Substitutions in a nanobody against FlaF

The target is the flagellar protein FlaF from Methylobacterium: MSYGASAYAKVSQTALSPREAEAAVLIKAASRLQAVQADWENQKGGLPEALNFNQKVWTIIAGAATAPESPLPEPIKTSIAQLSVFVFRRMIDTLIEPSAEKLSALISINHNIAAGLRT

The starting nanobody, numbered sequentially along its chain, is: EVQLQASGGGFVQPGGSLRLSCAASGATFNTYAMGWFRQAPGKEREFVSAIVYDGKTTHYYADSVKGRFTISRDNSKNTVYLQMNSLRAEDTATYYCAWLLRLNPYVMQMYWGQGTQVTVSS

Predicted starting complex, target first:
Amino acid sequence: MSYGASAYAKVSQTALSPREAEAAVLIKAASRLQAVQADWENQKGGLPEALNFNQKVWTIIAGAATAPESPLPEPIKTSIAQLSVFVFRRMIDTLIEPSAEKLSALISINHNIAAGLRT
Amino acid sequence: EVQLQASGGGFVQPGGSLRLSCAASGATFNTYAMGWFRQAPGKEREFVSAIVYDGKTTHYYADSVKGRFTISRDNSKNTVYLQMNSLRAEDTATYYCAWLLRLNPYVMQMYWGQGTQVTVSS
Repeated sequence: MSYGASAYAKVSQTALSPREAEAAVLIKAASRLQAVQADWENQKGGLPEALNFNQKVWTIIAGAATAPESPLPEPIKTSIAQLSVFVFRRMIDTLIEPSAEKLSALISINHNIAAGLRT
Repeated sequence: EVQLQASGGGFVQPGGSLRLSCAASGATFNTYAMGWFRQAPGKEREFVSAIVYDGKTTHYYADSVKGRFTISRDNSKNTVYLQMNSLRAEDTATYYCAWLLRLNPYVMQMYWGQGTQVTVSS
């Protein structure tokens, strides 16, 4: 079962626009990462699952944004394309060598892209 | 769709050895990384070992397994192995393999196997 199909089915059911749905899941993924970061000593056991959720979101977002038929403005497409490689690399690096500090860039990127999707 | 089959688990005494295998079926032609994670009862999943292909090939090991475990790949069989030596009770866990594939220049997808049980008991 692919993650992308399931996430888009949820968007259809909520009547949110595709951009609003994508922004919402990016913010949710950032919030889960923030929860791990904020109480690292007690919450770092949840790091693999928080990173996995963010990876699934980015698979959908980057897949949709780089598709030929994407209706997104070119600046947001460019931002997503440039950042996706960093996001996937940072996530695997953080799984291999965990630290709370490594989450800050992922959280910031999610918020910035979500904001871009809402404009 | 890529499917991963992990095998090679079992019961072993402390100090013993096991070799885990993770065979991938389906298209795996743009592998970025492959590796092993484990989850002991009542604990969260943790990293064990990985091979990462990012301009060069780098092998990683969690501190708890360095010197005892060796990760390797057989490209012809589309299989990654974890050789586990000098096993300890704390190595008892379900071991999961994972593959991270690049689907296109901007998109990666992680796939997980179902896991294989390793039990190290006196």

All structures and binding outcomes here are computed predictions, not measurements.

The first candidate carries M34→V in CDR1 with L100→M and L101→V in CDR3. Against the starting design, it likely wins on binding. Positions 34 and 101 make no steady target contact before or after, and M100 lies against target I92 as the leucine did. Binder Y32 now meets I92 too, which may help, though no single substitution can take the credit. All three are kept.

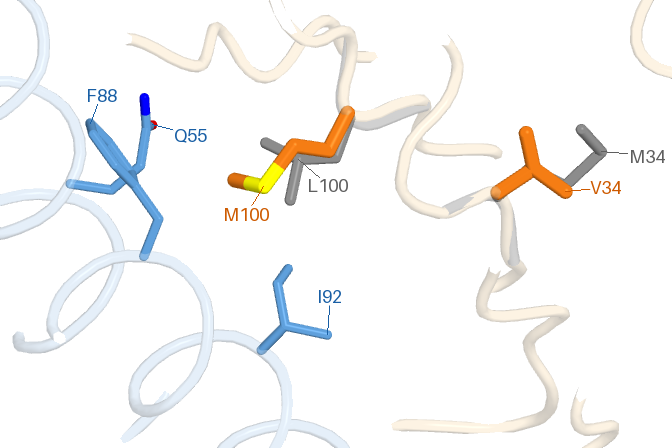
L100→M and M34→V with target Q55, F88 and I92; old side chains are gray, new ones orange and target residues blue. Dashes in these pictures mark polar contacts in a single prediction; a bond that most other predictions lack is treated as absent in the text.

The outcome of F29→S in CDR1 is a predicted gain in binding. Neither side chain holds a target contact, but in CDR3, Q109 now rests on target T59 and M110 on target I92. The effect seems indirect, perhaps a change in how the loops settle. S29 joins the best design so far.

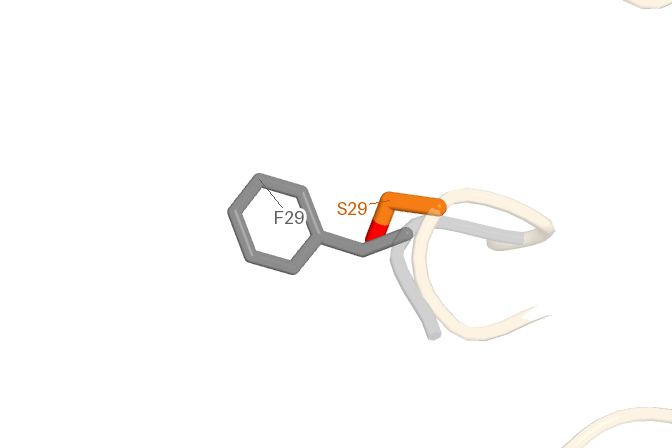
F29→S, with no target residue near enough to draw.

For L103→F with P105→T in CDR3, the modelled engagement of the target is about the same. The leucine's faint touch on target T59 disappears, threonine grazes target V85 as proline did, and binder M110 leaves target I92. Both positions appear peripheral, and neither substitution is kept.

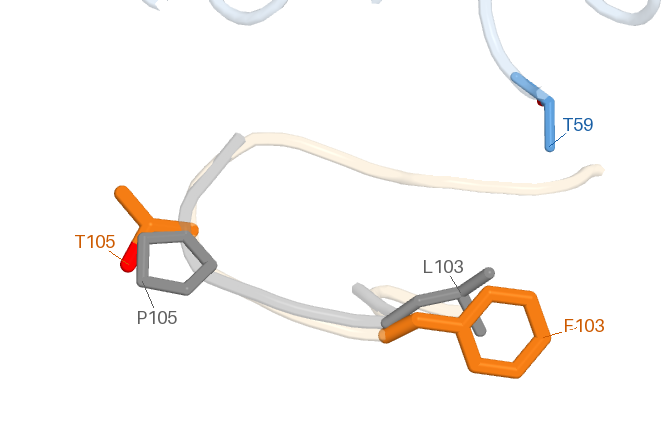
P105→T and L103→F with target T59.

Against the best design so far, A50→Y in CDR2 with P105→A likely loses heavily on binding. Tyrosine keeps alanine's contact with target I96, and position 105 still skims target V85. Binder M110 gains target L95, but binder Y32 loses target R89 and I92, and the salt bridge from binder D54 to R89 breaks. The bulky ring may push this side of the nanobody away. The pair is dropped.

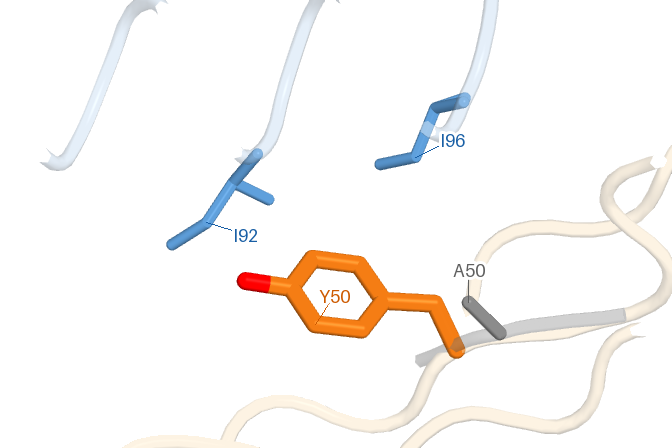
A50→Y with target I92 and I96.

The outcome of Y32→F, N104→S and V107→M is a large predicted loss of binding. F32 retains target R89 and I92, while S104 gives up a marginal touch on target T66. In CDR3, position 107 shifts from target T59 and A62 to A62 and G63. Binder M108 gains a backbone hydrogen bond to target Q55, but Q109 and M110 lose T59 and I92. The longer methionine may displace the loop, though it is not tested alone. None is kept.

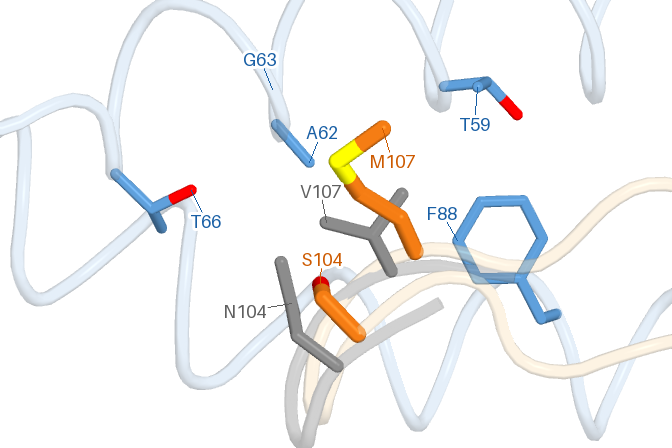
V107→M and N104→S with target T59, A62, G63 and T66.

With V52→W in CDR2, predicted engagement of the target falls sharply. Valine only brushes target I92 and I96, and with tryptophan the nanobody cannot be placed reliably. A light contact need not mean there is room for a large ring. V52 stays.

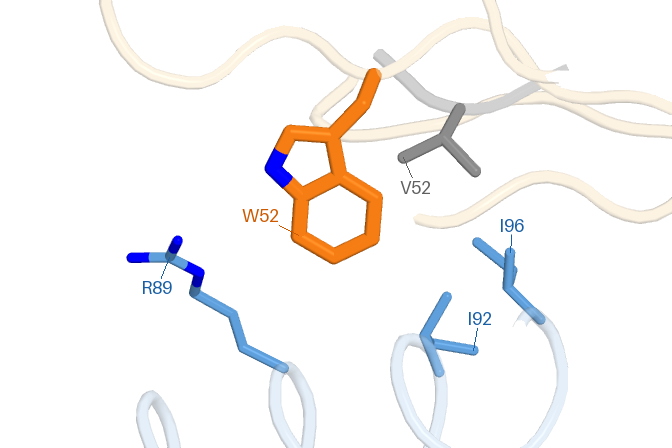
V52→W with target R89, I92 and I96.

Compared with the best design so far, Y106→W with Q109→L in CDR3 likely binds far less well. Y106 lies against target T66 and A81 and hydrogen-bonds through its backbone to target S84, while Q109 rests on target T59. The candidate yields no trustworthy complex, so the damage cannot be traced to either site. It is set aside.

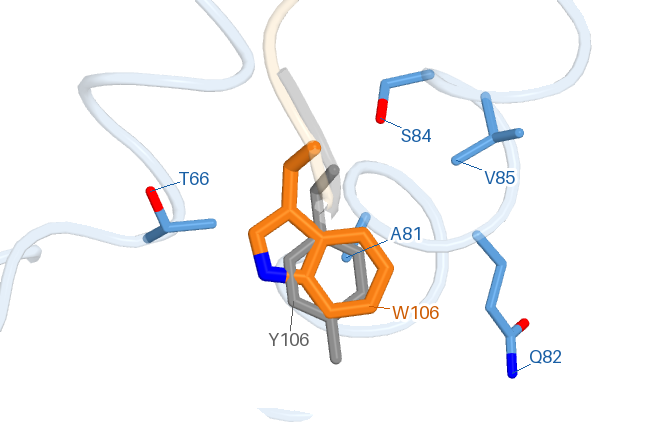
Y106→W with target T66, A81, S84 and V85.

The outcome of D54→W in CDR2 and M110→T in CDR3 is a steep loss of computed binding. Tryptophan cannot form aspartate's salt bridge to target R89, and threonine has less reach than the methionine that met target Q55 and I92. Either could matter, and the binding position becomes uncertain. Both are discarded.

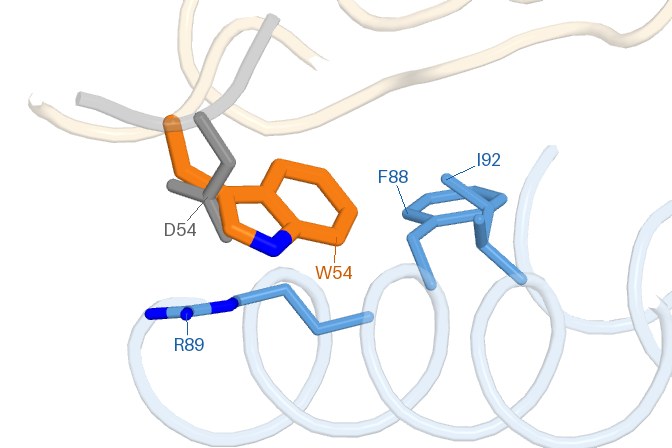
D54→W with target F88, R89 and I92.

For V52→L, P105→V and Y106→A, the expected result is much poorer engagement, with no dependable placement on the target. Positions 52 and 105 had only glancing contacts, whereas alanine removes the ring that covered target T66 and A81. That loss is a plausible cause, as is crowding at 52. The best design so far stands.

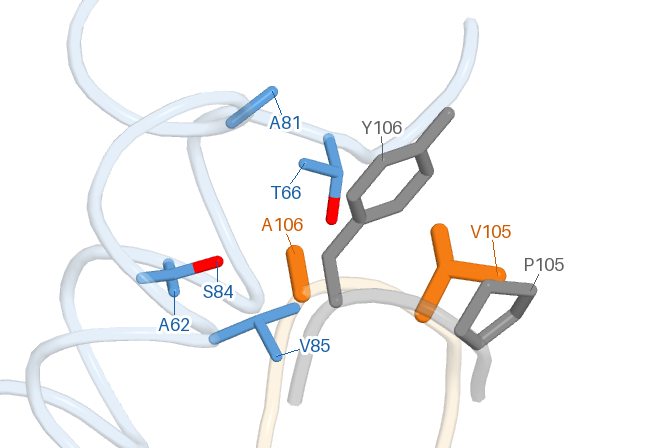
Y106→A and P105→V laid onto the earlier design's pose, with target T66, A81, S84 and V85.

Against the best design so far, Y32→R likely loses by a wide margin on binding. Tyrosine lies across target R89 and I92, where a ring suits both the arginine's flat end group and the nonpolar isoleucine. The substitution removes that ring and brings a positive charge near another, which may explain why no reliable complex emerges. Y32 stays.

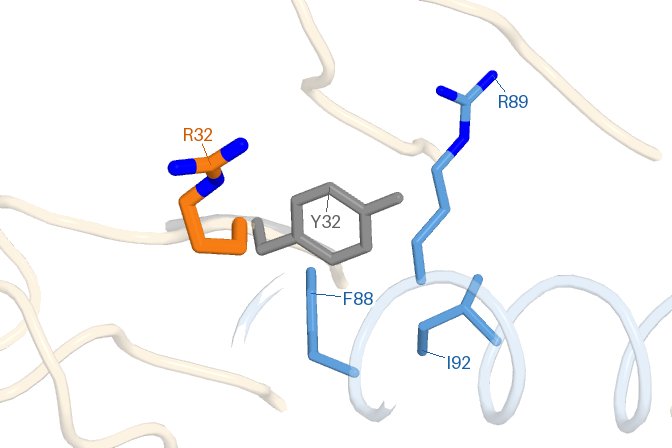
Y32→R with target F88, R89 and I92.

The outcome of T58→K in CDR2 and N104→T in CDR3 is a gain in modelled binding. Position 58 has no steady target contact in either form, and T104 drops asparagine's slight touch on target T66. The contacts do not explain the gain. Both substitutions carry forward.

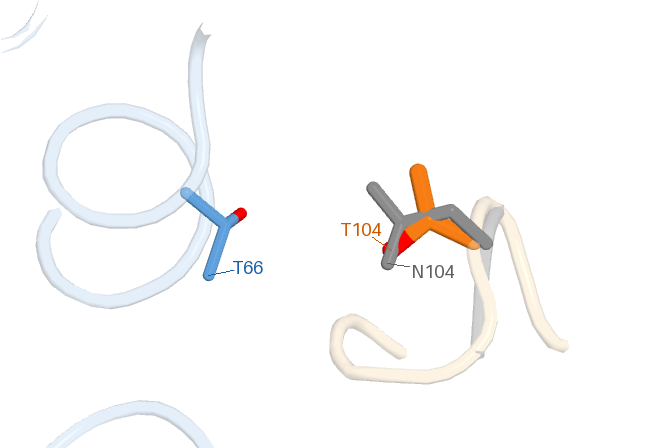
N104→T with target T66.

With Y32→D and V107→P, predicted engagement is far weaker and the complex is unresolved. Aspartate could complement target R89 in charge, but offers no ring to cover target I92. Proline replaces the valine seated on target T59 and A62. Their effects cannot be separated here, and neither is kept.

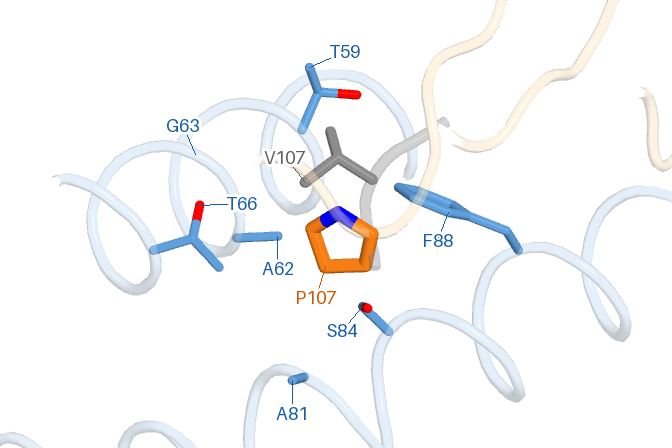
V107→P with target T59, A62, G63 and T66.

Set against the best design so far, D54→A, Y106→W and M108→D likely lose a great deal of binding. Alanine removes the charge paired with target R89, and tryptophan enlarges the ring at target T66 and A81. M108, in CDR3, hydrogen-bonds through its backbone to target T59 and lies against target F88, a poor neighbour for aspartate. No credible arrangement is found, and all three are dropped.

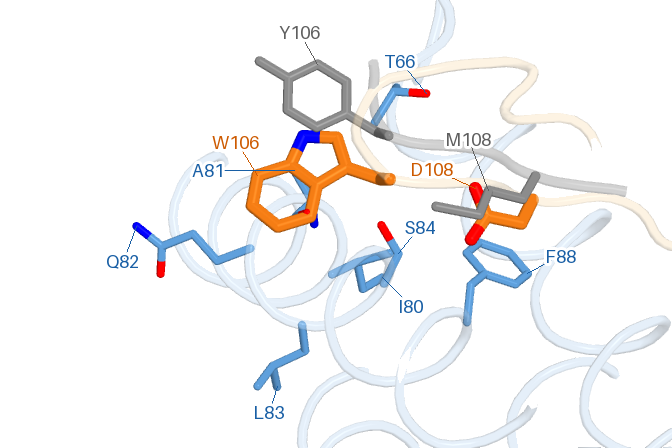
Y106→W and M108→D laid onto the earlier design's pose, with target T66, A81, S84 and F88.

The outcome of V107→P alone is a large loss of predicted binding, again without a reliable complex. Proline is therefore enough to cause the loss without any change at 32. It restricts the backbone between binder Y106 and M108, which both hydrogen-bond to the target through their main chain, and it may not reproduce valine's fit on target T59 and A62. V107 stays.

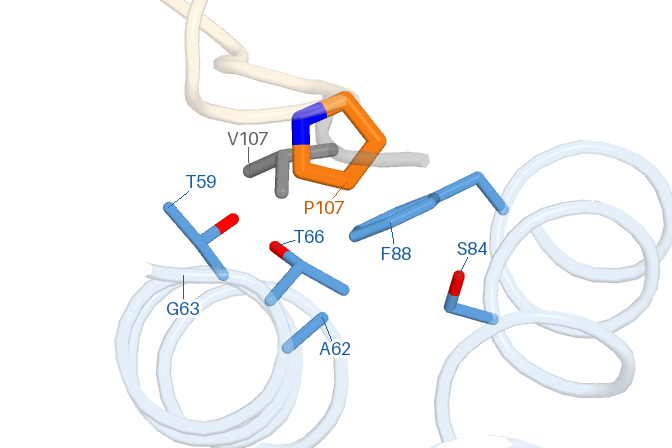
V107→P laid onto the earlier design's pose, with target T59, A62, G63 and S84.

For N30→S in CDR1, M100→L and Q109→E, computed engagement declines. Position 30 stays clear of the target. Leucine keeps target I92 but lacks methionine's contact with target Q55, and glutamate still meets target T59 while adding a charge. Either CDR3 change could be responsible, and the candidate is not kept.

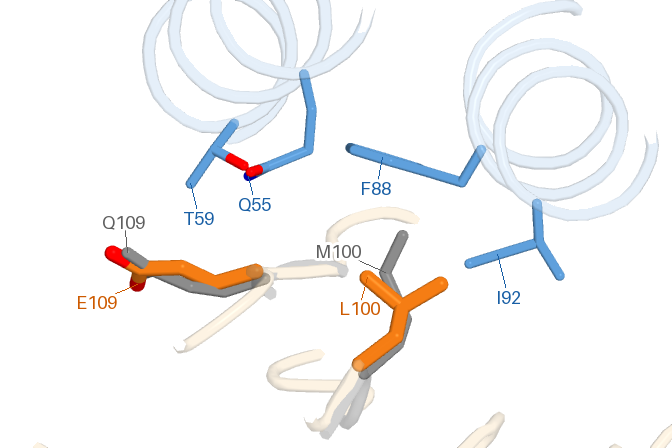
M100→L and Q109→E with target Q55, T59, F88 and I92.

Against the best design so far, Q109→L alone likely loses heavily on binding. Leucine still touches target T59, but the loop's other contacts change. Binder M108 gains a backbone hydrogen bond to target Q55, binder M110 loses Q55, and binder R102 comes close to the like-charged target R89. Glutamine's neutral, polar side chain may help position CDR3, and it stays.

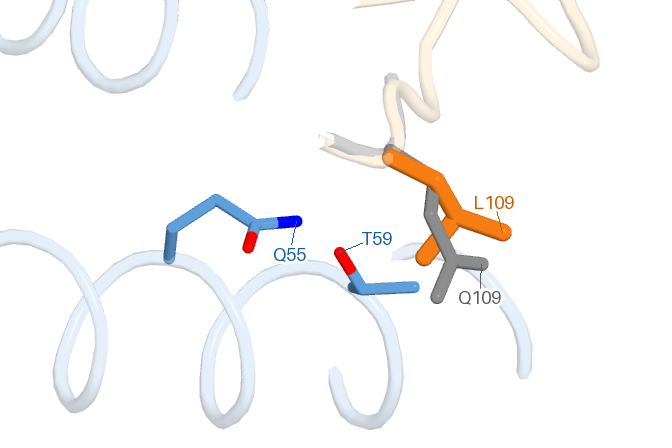
Q109→L with target Q55 and T59.

The outcome of D54→T is a loss of predicted binding. The salt bridge to target R89 disappears, and threonine makes no steady contact in its place. Since this substitution comes alone, it suggests that the charge pair itself contributes. D54 stays.

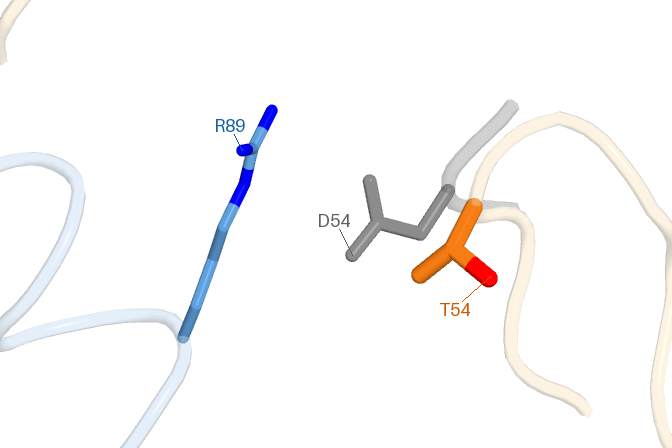
D54→T with target R89.

With Y32→N and V107→I, modelled engagement drops greatly. Asparagine loses the contacts with target R89 and I92. Isoleucine shifts from target T59 and A62 to A62 and G63, as methionine did, while binder Q109 loses T59 and M110 loses target Q55. The repeated shift suggests little room beyond valine, though the missing ring may count as much. Neither is kept.

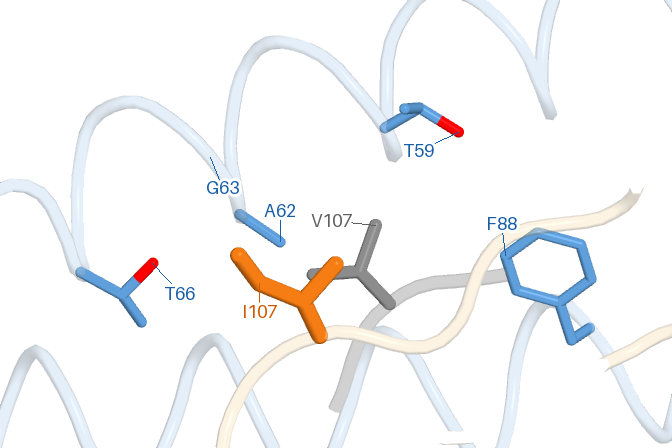
V107→I with target T59, A62, G63 and T66.

The best design overall carries F29→S, M34→V, T58→K, L100→M, L101→V and N104→T. It is predicted to bind far better than the start, with a confidently modelled interface, although M100 is the only new side chain in steady contact with FlaF.

Its sequence is: EVQLQASGGGFVQPGGSLRLSCAASGATSNTYAVGWFRQAPGKEREFVSAIVYDGKTKHYYADSVKGRFTISRDNSKNTVYLQMNSLRAEDTATYYCAWMVRLTPYVMQMYWGQGTQVTVSS

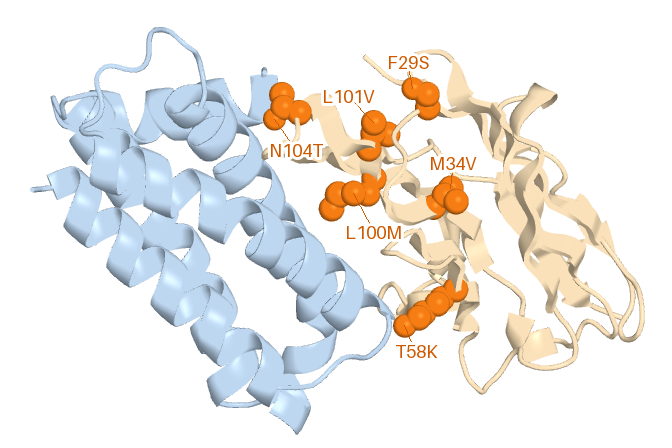
The whole final complex, with the target pale blue, the binder pale orange and side chains that differ from the start as orange spheres.

On this helical face of FlaF, the predictions favor an aromatic ring at binder position 32 over target R89 and I92, and an acidic residue at 54 to pair with R89. They favor small side chains at 50 and 52 beside target I96. Framework F47 and Y60 also cover I96, with F37 on target L95 and E44 against target G45, though these framework positions are untested.

In CDR3, the favored pattern is Y106 on target T66 and A81, a compact V107 on T59 and A62, a nonpolar M108 on F88 and a neutral, polar Q109 on T59, with backbone hydrogen bonds from 106 to S84 and from 108 to T59. Flexible methionines at 100 and 110 reach target Q55, and M100 also covers I92. The preferences at 50, 100, 106, 108 and 110 are less certain, since those positions change only alongside others.

The predictions disfavor arginine at 32, removing the acid at 54, tryptophan at 52, proline at 107 and leucine at 109, and probably extra bulk at 50 or 107. They favor keeping this contact core intact and varying the residues around it.